Nanobody variants against the regulatory protein RecX

The target was RecX from Nevskiaceae: MTPEAARLKAMRLLGRREHSAWQLSRKLKAKGVESEVAEEVIGSLADSGWQSDPRYAEALIRSRIAQGHGPLRIRAELSVAGLDESLIREALDAADCDWTALAVETQARKFGGPPTNLAEKQKQYRGLAQRGFTGEQIRAALKGDFDQDD

The starting nanobody, numbered sequentially along its chain, was: EVQLVESGGGVVQPGGSLRLSCAASGFTVSRAVSYWYRQAAGIERELIASIFNKGDTEYVDSVKGRFTISRDNSENTMYLQMNSLRAEDTGLYYCASLVARDDDGDYIFYDYWGQGTLVTVSS

A model of the two together, with the target as the first chain:
Amino acid sequence: MTPEAARLKAMRLLGRREHSAWQLSRKLKAKGVESEVAEEVIGSLADSGWQSDPRYAEALIRSRIAQGHGPLRIRAELSVAGLDESLIREALDAADCDWTALAVETQARKFGGPPTNLAEKQKQYRGLAQRGFTGEQIRAALKGDFDQDD
Amino acid sequence: EVQLVESGGGVVQPGGSLRLSCAASGFTVSRAVSYWYRQAAGIERELIASIFNKGDTEYVDSVKGRFTISRDNSENTMYLQMNSLRAEDTGLYYCASLVARDDDGDYIFYDYWGQGTLVTVSS
Repeated sequence: MTPEAARLKAMRLLGRREHSAWQLSRKLKAKGVESEVAEEVIGSLADSGWQSDPRYAEALIRSRIAQGHGPLRIRAELSVAGLDESLIREALDAADCDWTALAVETQARKFGGPPTNLAEKQKQYRGLAQRGFTGEQIRAALKGDFDQDD
Repeated sequence: EVQLVESGGGVVQPGGSLRLSCAASGFTVSRAVSYWYRQAAGIERELIASIFNKGDTEYVDSVKGRFTISRDNSENTMYLQMNSLRAEDTGLYYCASLVARDDDGDYIFYDYWGQGTLVTVSS
């Protein structure tokens, strides 16, 4: 594939949604683009603002918050997408999310309400941990820090 | 088929060391985020160590400085080196990995877990 054809394919991918540089590189290489050509094309698209790891991170974080995922899961997904840890921290900080409140909201939506016994509390804890909330966030959420009666 | 298989658990005296291994198949550990969890009796499973795909590591305070997570990409295996073991470190130790898989041009993230290996620190 010529560099011009690779650039056009990359621009079409970016026109549908944000991509990390790493994801875009893998998609181009899967279509037979030589590694050095893919890196040059992506570097050019990043320099021009068509590709942006910060915009990708912001979009992923927004989507995962809407799905009720916690910060550990989101950090791991951004890491697997090839973003640097400093950028991930900046993007999570910029989201300015109250993760404990999100854990409470997610618990209500996915489990139907606060636990009524120890076994249910343990089940909800495991479910929220799987979604990537920290133990501190989950313990605070299951104590009802935001809307607990009595 | 994806598998994570832990080994290296056993009985050790306080102050001793153990090295846990987690052999992966069906995915490449260098492209995953991997974890160690532990579970003591009557307590919820706790994340204790993480290694990210670029090699950065994170630890909870109770193990920091005593435990080291690492991986060997040529063996497709990750490790937990546990030093200065204490009675409170007794429990089941699980490895886990978050893996991205390509599904029609989009990545979908999957969690995989091992079966656990028992560590007993005798008092």

All structures and binding outcomes described here were predicted by computation, and none was measured in an assay.

Phe52Glu, in the nanobody's CDR2, ranked far lower than the starting design. The phenylalanine had rested against Arg75 and Ser79 on a target helix, whereas the glutamate mutant could not be placed reliably. Losing the ring's packing surface was a plausible cause.

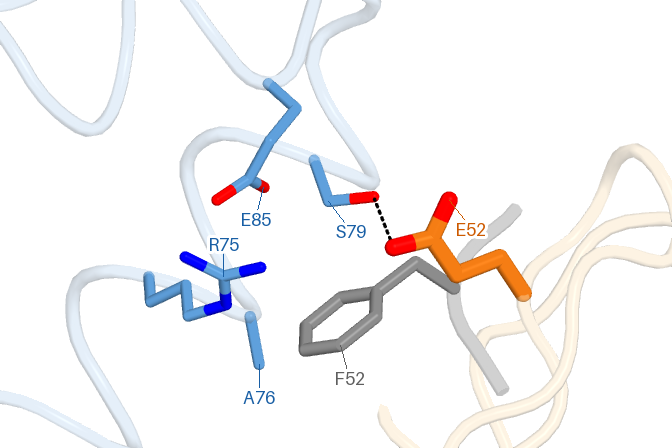
Phe52Glu is shown with target Arg75, Ala76, Ser79 and Glu85, with the old side chain gray, the new one orange and target residues blue. Dashes in these pictures mark polar contacts in a single prediction; some don't hold up in repeat predictions, and the text doesn't count them.

Phe52Tyr left the ranking about level and was not kept. Tyrosine preserved the packing on target Arg75 and Ser79 and also reached Ala76. Next to it, binder Asn53 rearranged its hydrogen bonding to target Ser79 and met Val80, with no evident net benefit.

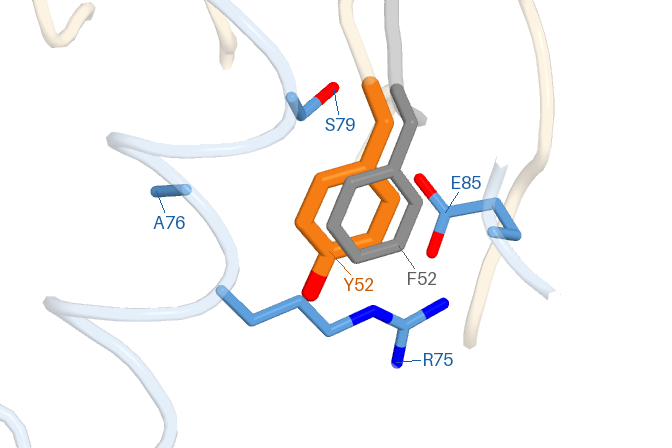
Phe52Tyr is shown beside target Arg75, Ala76, Ser79 and Glu85.

Gly105Tyr, in CDR3, made little difference in silico. The glycine backbone had hydrogen-bonded to target Lys27, while tyrosine only grazed Arg17. The pose shifted and binder Asp106 lost its salt bridge to target Arg17, which suggested that these polar contacts were dispensable.

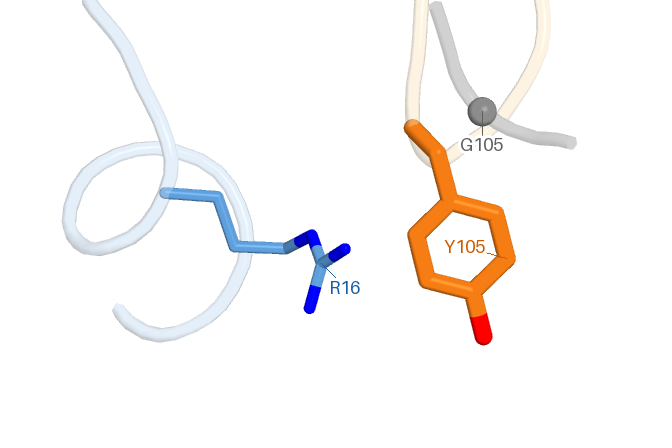
Gly105Tyr appears near target Arg16, with the old binder overlaid on the new pose.

Val33Met, in CDR1, underperformed in silico. Valine had fitted against target Ala76 and Val80, and the mutant had no dependable binding pose. The longer methionine may have lacked room so close to the helix.

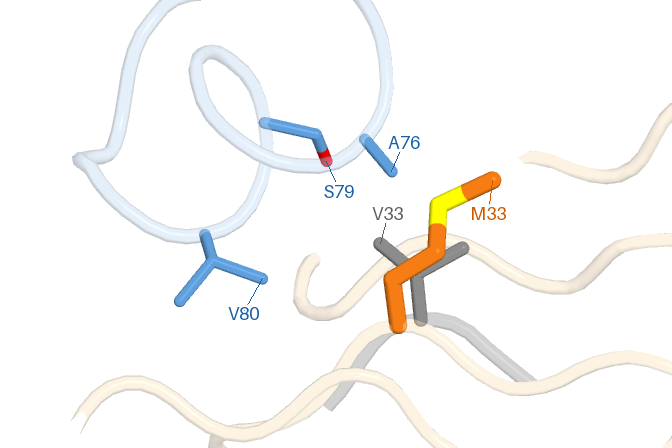
Val33Met is drawn with target Ala76, Ser79 and Val80.

Ala100Gly, in CDR3, was predicted to bind more tightly. Removing the methyl group left this position only marginally in contact with target Val80, but binder Tyr107 gained a hydrogen bond to that residue's backbone. Glycine may have let the loop settle more comfortably. This mutant became the template, the best design so far and the basis for further changes.

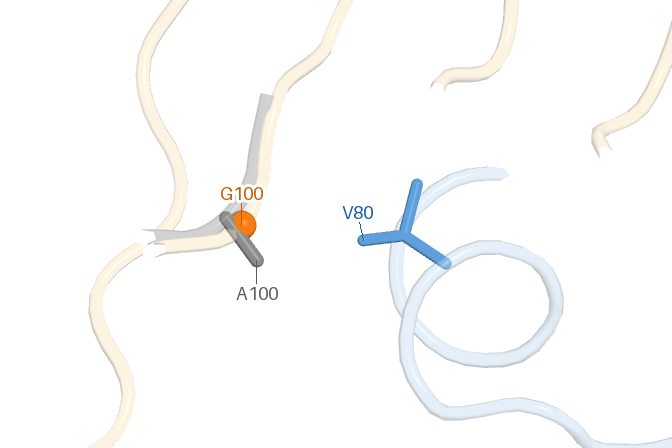
Ala100Gly is shown next to target Val80.

With Val33Phe, the modelled interface deteriorated sharply relative to the template. The ring still met target Ala76, as valine had, but binder Tyr107 lost its hydrogen bond to the backbone of target Val80. Together with the methionine result, this pointed to a size limit at position 33.

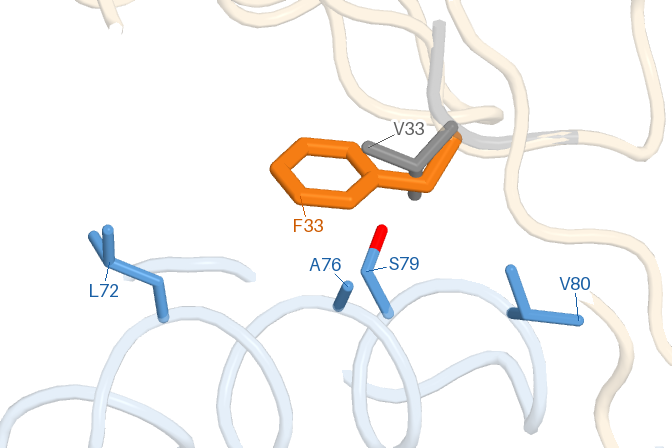
Val33Phe appears among target Leu72, Ala76, Ser79 and Val80.

Asn53Val, in CDR2, ranked higher and was carried into the template. The asparagine side chain had hydrogen-bonded to target Ser79. Valine bonded to that serine through its backbone and packed against both it and target Val80, so a nonpolar side chain seemed to suit this spot better. Elsewhere, the binder's framework Glu44 gained contact with target Gln122, while the bond from binder Tyr107 to target Val80 disappeared.

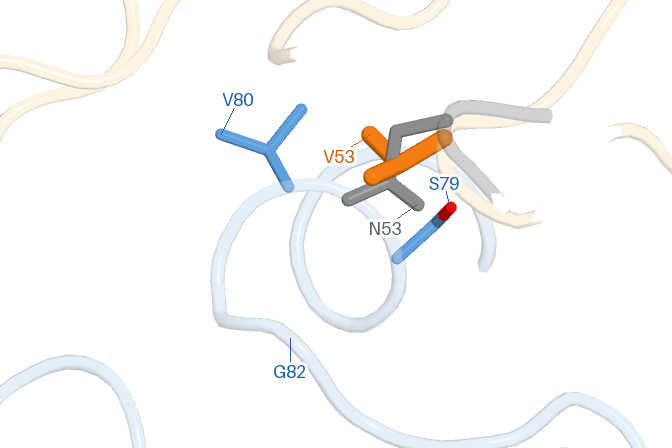
Asn53Val is shown with target Ser79, Val80 and Gly82.

Val99Phe, in CDR3, was expected neither to help nor to hurt. Both side chains merely brushed target Val80, so the added bulk apparently found little to grip. Binder Leu98 gained contact with target Arg73, while binder Val33 parted from target Val80. The template kept its valine.

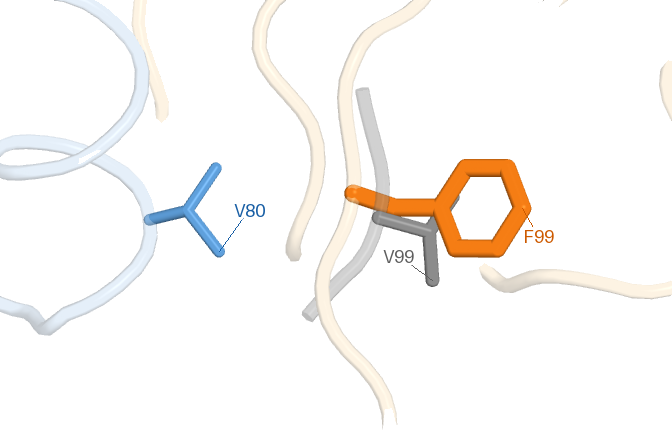
Val99Phe is drawn near target Val80.

Leu98Tyr, also in CDR3, was predicted to bind more weakly. Leucine had covered target Ala76, Glu77 and Val80, whereas tyrosine lay against Arg73 and Ala76. Binder Val33 lost contact with target Val80, and binder Phe109 lost its backbone hydrogen bond to target Arg73. New contacts elsewhere, with target Leu72 and Gly82, evidently did not compensate.

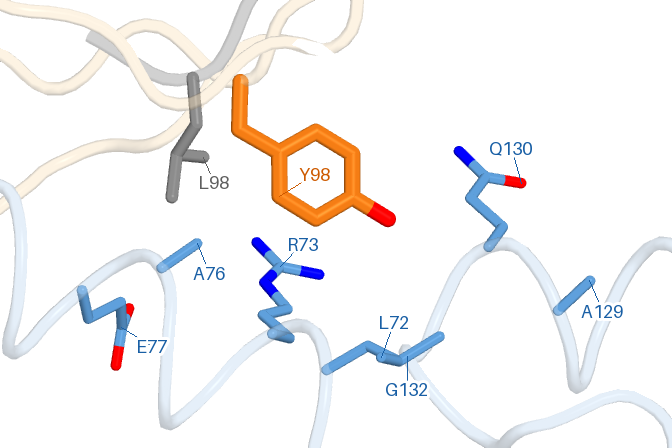
Leu98Tyr appears with nearby target residues including Leu72, Arg73, Ala76 and Glu77.

Phe52Asp fell far below the template in the ranking. In place of a ring lying on target Arg75 and Ser79, the short aspartate scarcely reached the serine, and binder Glu58 lost its salt bridge to target Arg75. As with glutamate, lost packing was the likely cost, perhaps worsened by placing an acid near target Glu85.

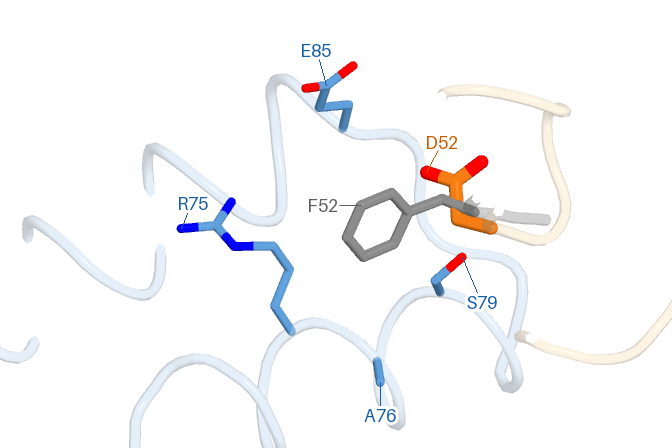
Phe52Asp is shown with target Arg75, Ala76, Ser79 and Glu85.

Phe52Tyr, now made alongside Val53 and Gly100, outperformed the template in silico and was retained. Tyrosine kept the contacts with target Arg75 and Ser79 and added Ala76 and Glu85, although binder Phe109 lost its backbone bond to target Arg73. The same change had been neutral in the starting design, where it did not pack on target Glu85, so its value seemed to depend on the surrounding binder residues.

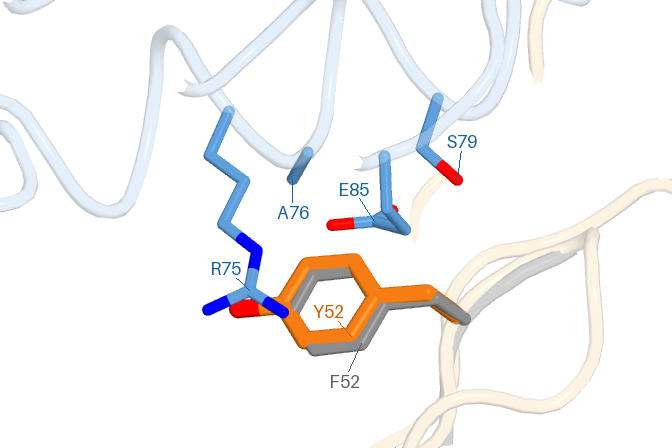
Phe52Tyr is drawn against target Arg75, Ala76, Ser79 and Glu85.

Leu98Tyr, repeated on this template, again ranked lower. The ring held target Ala76 and Glu77 but exchanged Val80 for Arg73. Binder Val33 also drew away from target Val80, and binder Tyr52 from target Ala76. In both backgrounds, the larger side chain appeared to disturb its neighbours' fit on the helix.

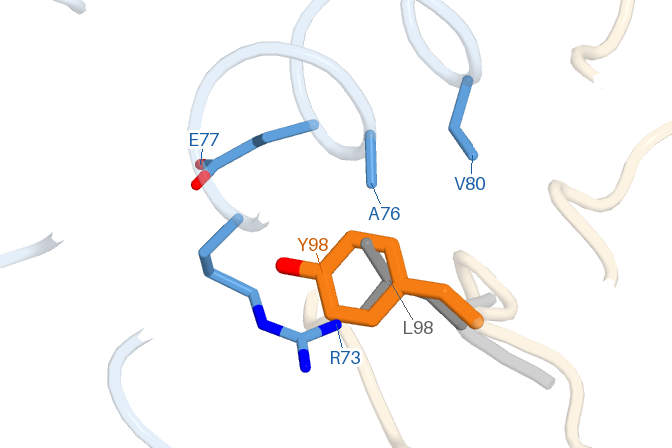
Leu98Tyr is shown beside target Arg73, Ala76, Glu77 and Val80.

Asp102Gly, in CDR3, was expected to hurt binding. Aspartate had only skimmed target Lys27, and glycine made no lasting contact, so the local picture explained little. Farther away, binder Glu44 lost a salt bridge to target Arg126, and packing thinned at target Ala76 and Val80, despite gains at Leu72 and Gly82. A more flexible loop might have altered how the nanobody sat.

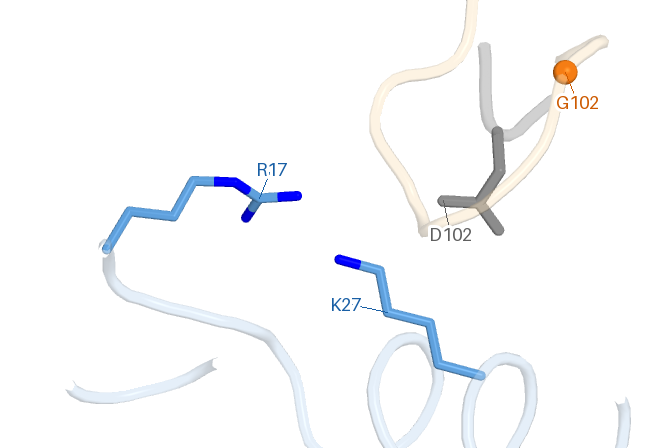
Asp102Gly appears with target Arg17 and Lys27.

Gly105Asn ranked on a par with the template and was not adopted. The glycine backbone, by then hydrogen-bonded to target Arg17, gave way to an asparagine that hardly touched it. Like the earlier tyrosine, this suggested a tolerant position.

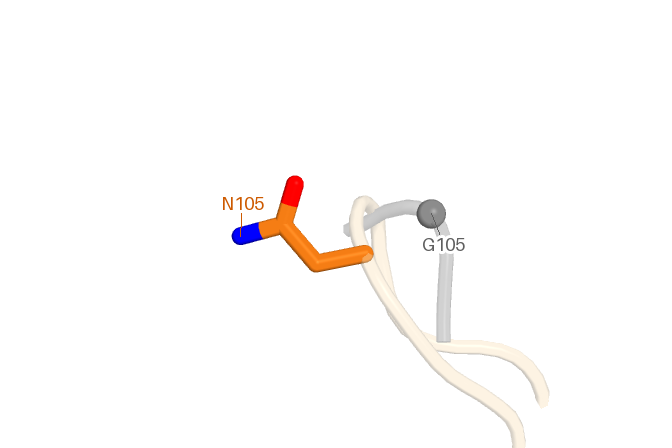
Gly105Asn is shown alone, with no target residue close enough to draw.

The modelled interface deteriorated with Phe109His, in CDR3. Histidine met target Glu77 and Val80 as phenylalanine had, but binder Leu98 lost contact with target Val80, and binder Tyr107 with target Trp22. The smaller, more polar ring probably supported this hydrophobic cluster less well.

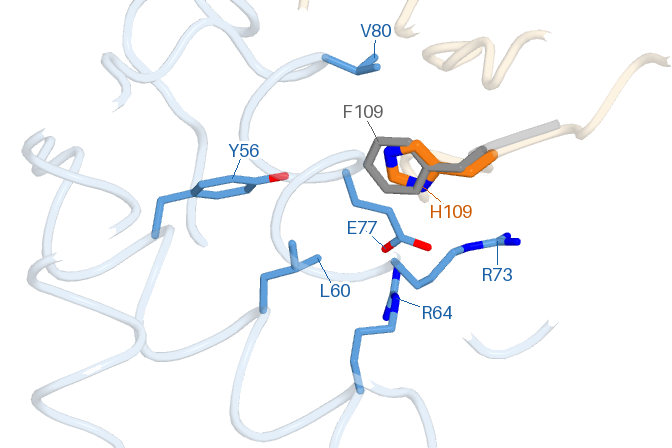
Phe109His is drawn among target Tyr56, Leu60, Arg64, Arg73, Glu77 and Val80.

Val53Asn, a return to the starting residue, was predicted to bind much more weakly. Asparagine retained the contacts with target Ser79 and Val80 and even added a hydrogen bond to the serine's backbone. Binder Arg31 came close to the similarly charged target Arg26, but the contacts did not readily account for so large a drop.

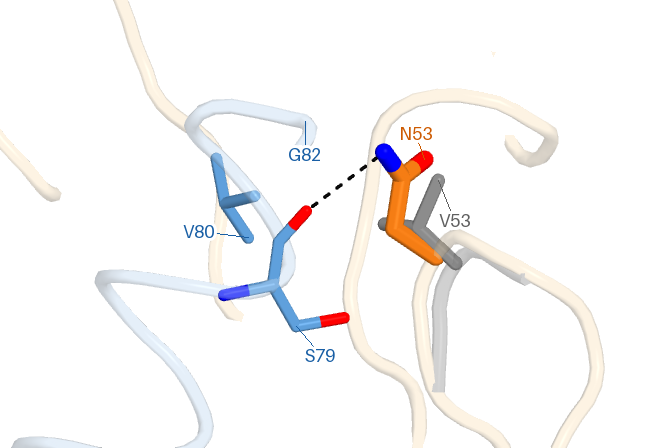
Val53Asn is shown beside target Ser79, Val80 and Gly82.

Tyr52Gln underperformed by a wide margin in silico. Glutamine still touched target Arg75 and Ser79 and hydrogen-bonded to the latter, but gave up Ala76 and Glu85. A new bond from binder Lys54 to the backbone of target Gly82 did not offset this. Since a neutral amide fared poorly, as both acids had, the missing aromatic ring seemed to matter more than charge.

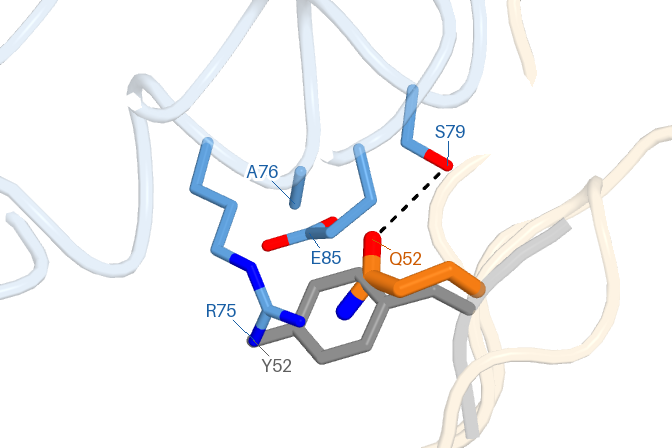
Tyr52Gln appears with target Arg75, Ala76, Ser79 and Glu85.

The best design overall was Phe52Tyr/Asn53Val/Ala100Gly, which ranked far higher than the start and had a confidently predicted interface. Its sequence was: EVQLVESGGGVVQPGGSLRLSCAASGFTVSRAVSYWYRQAAGIERELIASIYVKGDTEYVDSVKGRFTISRDNSENTMYLQMNSLRAEDTGLYYCASLVGRDDDGDYIFYDYWGQGTLVTVSS

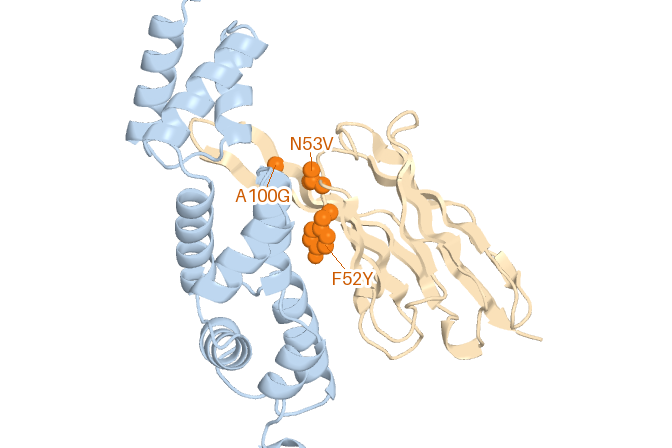
The whole complex is shown with the target pale blue, the binder pale orange and the Phe52Tyr/Asn53Val/Ala100Gly changes as orange spheres.

The predictions favored a binder that packed closely on the target helix from Arg73 to Val80, especially around Ala76, Ser79 and Val80. On the nanobody, that meant an aromatic ring at position 52, preferably tyrosine once the other changes were present, compact valines at 33 and 53, leucine at 98, glycine at 100 and phenylalanine at 109. Around this core, binder Tyr107 lay against target Trp22, Gln23 and Val80, and binder Glu44, Lys54, Glu58 and Asp111 formed salt bridges with target Arg126, Asp84, Arg75 and Arg73, respectively. Those surrounding positions were never changed, so their individual worth remained untested.

The predictions disfavored acids or glutamine at binder position 52, larger side chains at 33 and 98, asparagine at 53, histidine at 109 and glycine at 102. Positions 99 and 105 accepted the changes tried without benefit. On the whole, the models favored snug nonpolar and aromatic packing on this helix over extra bulk or additional hydrogen bonds.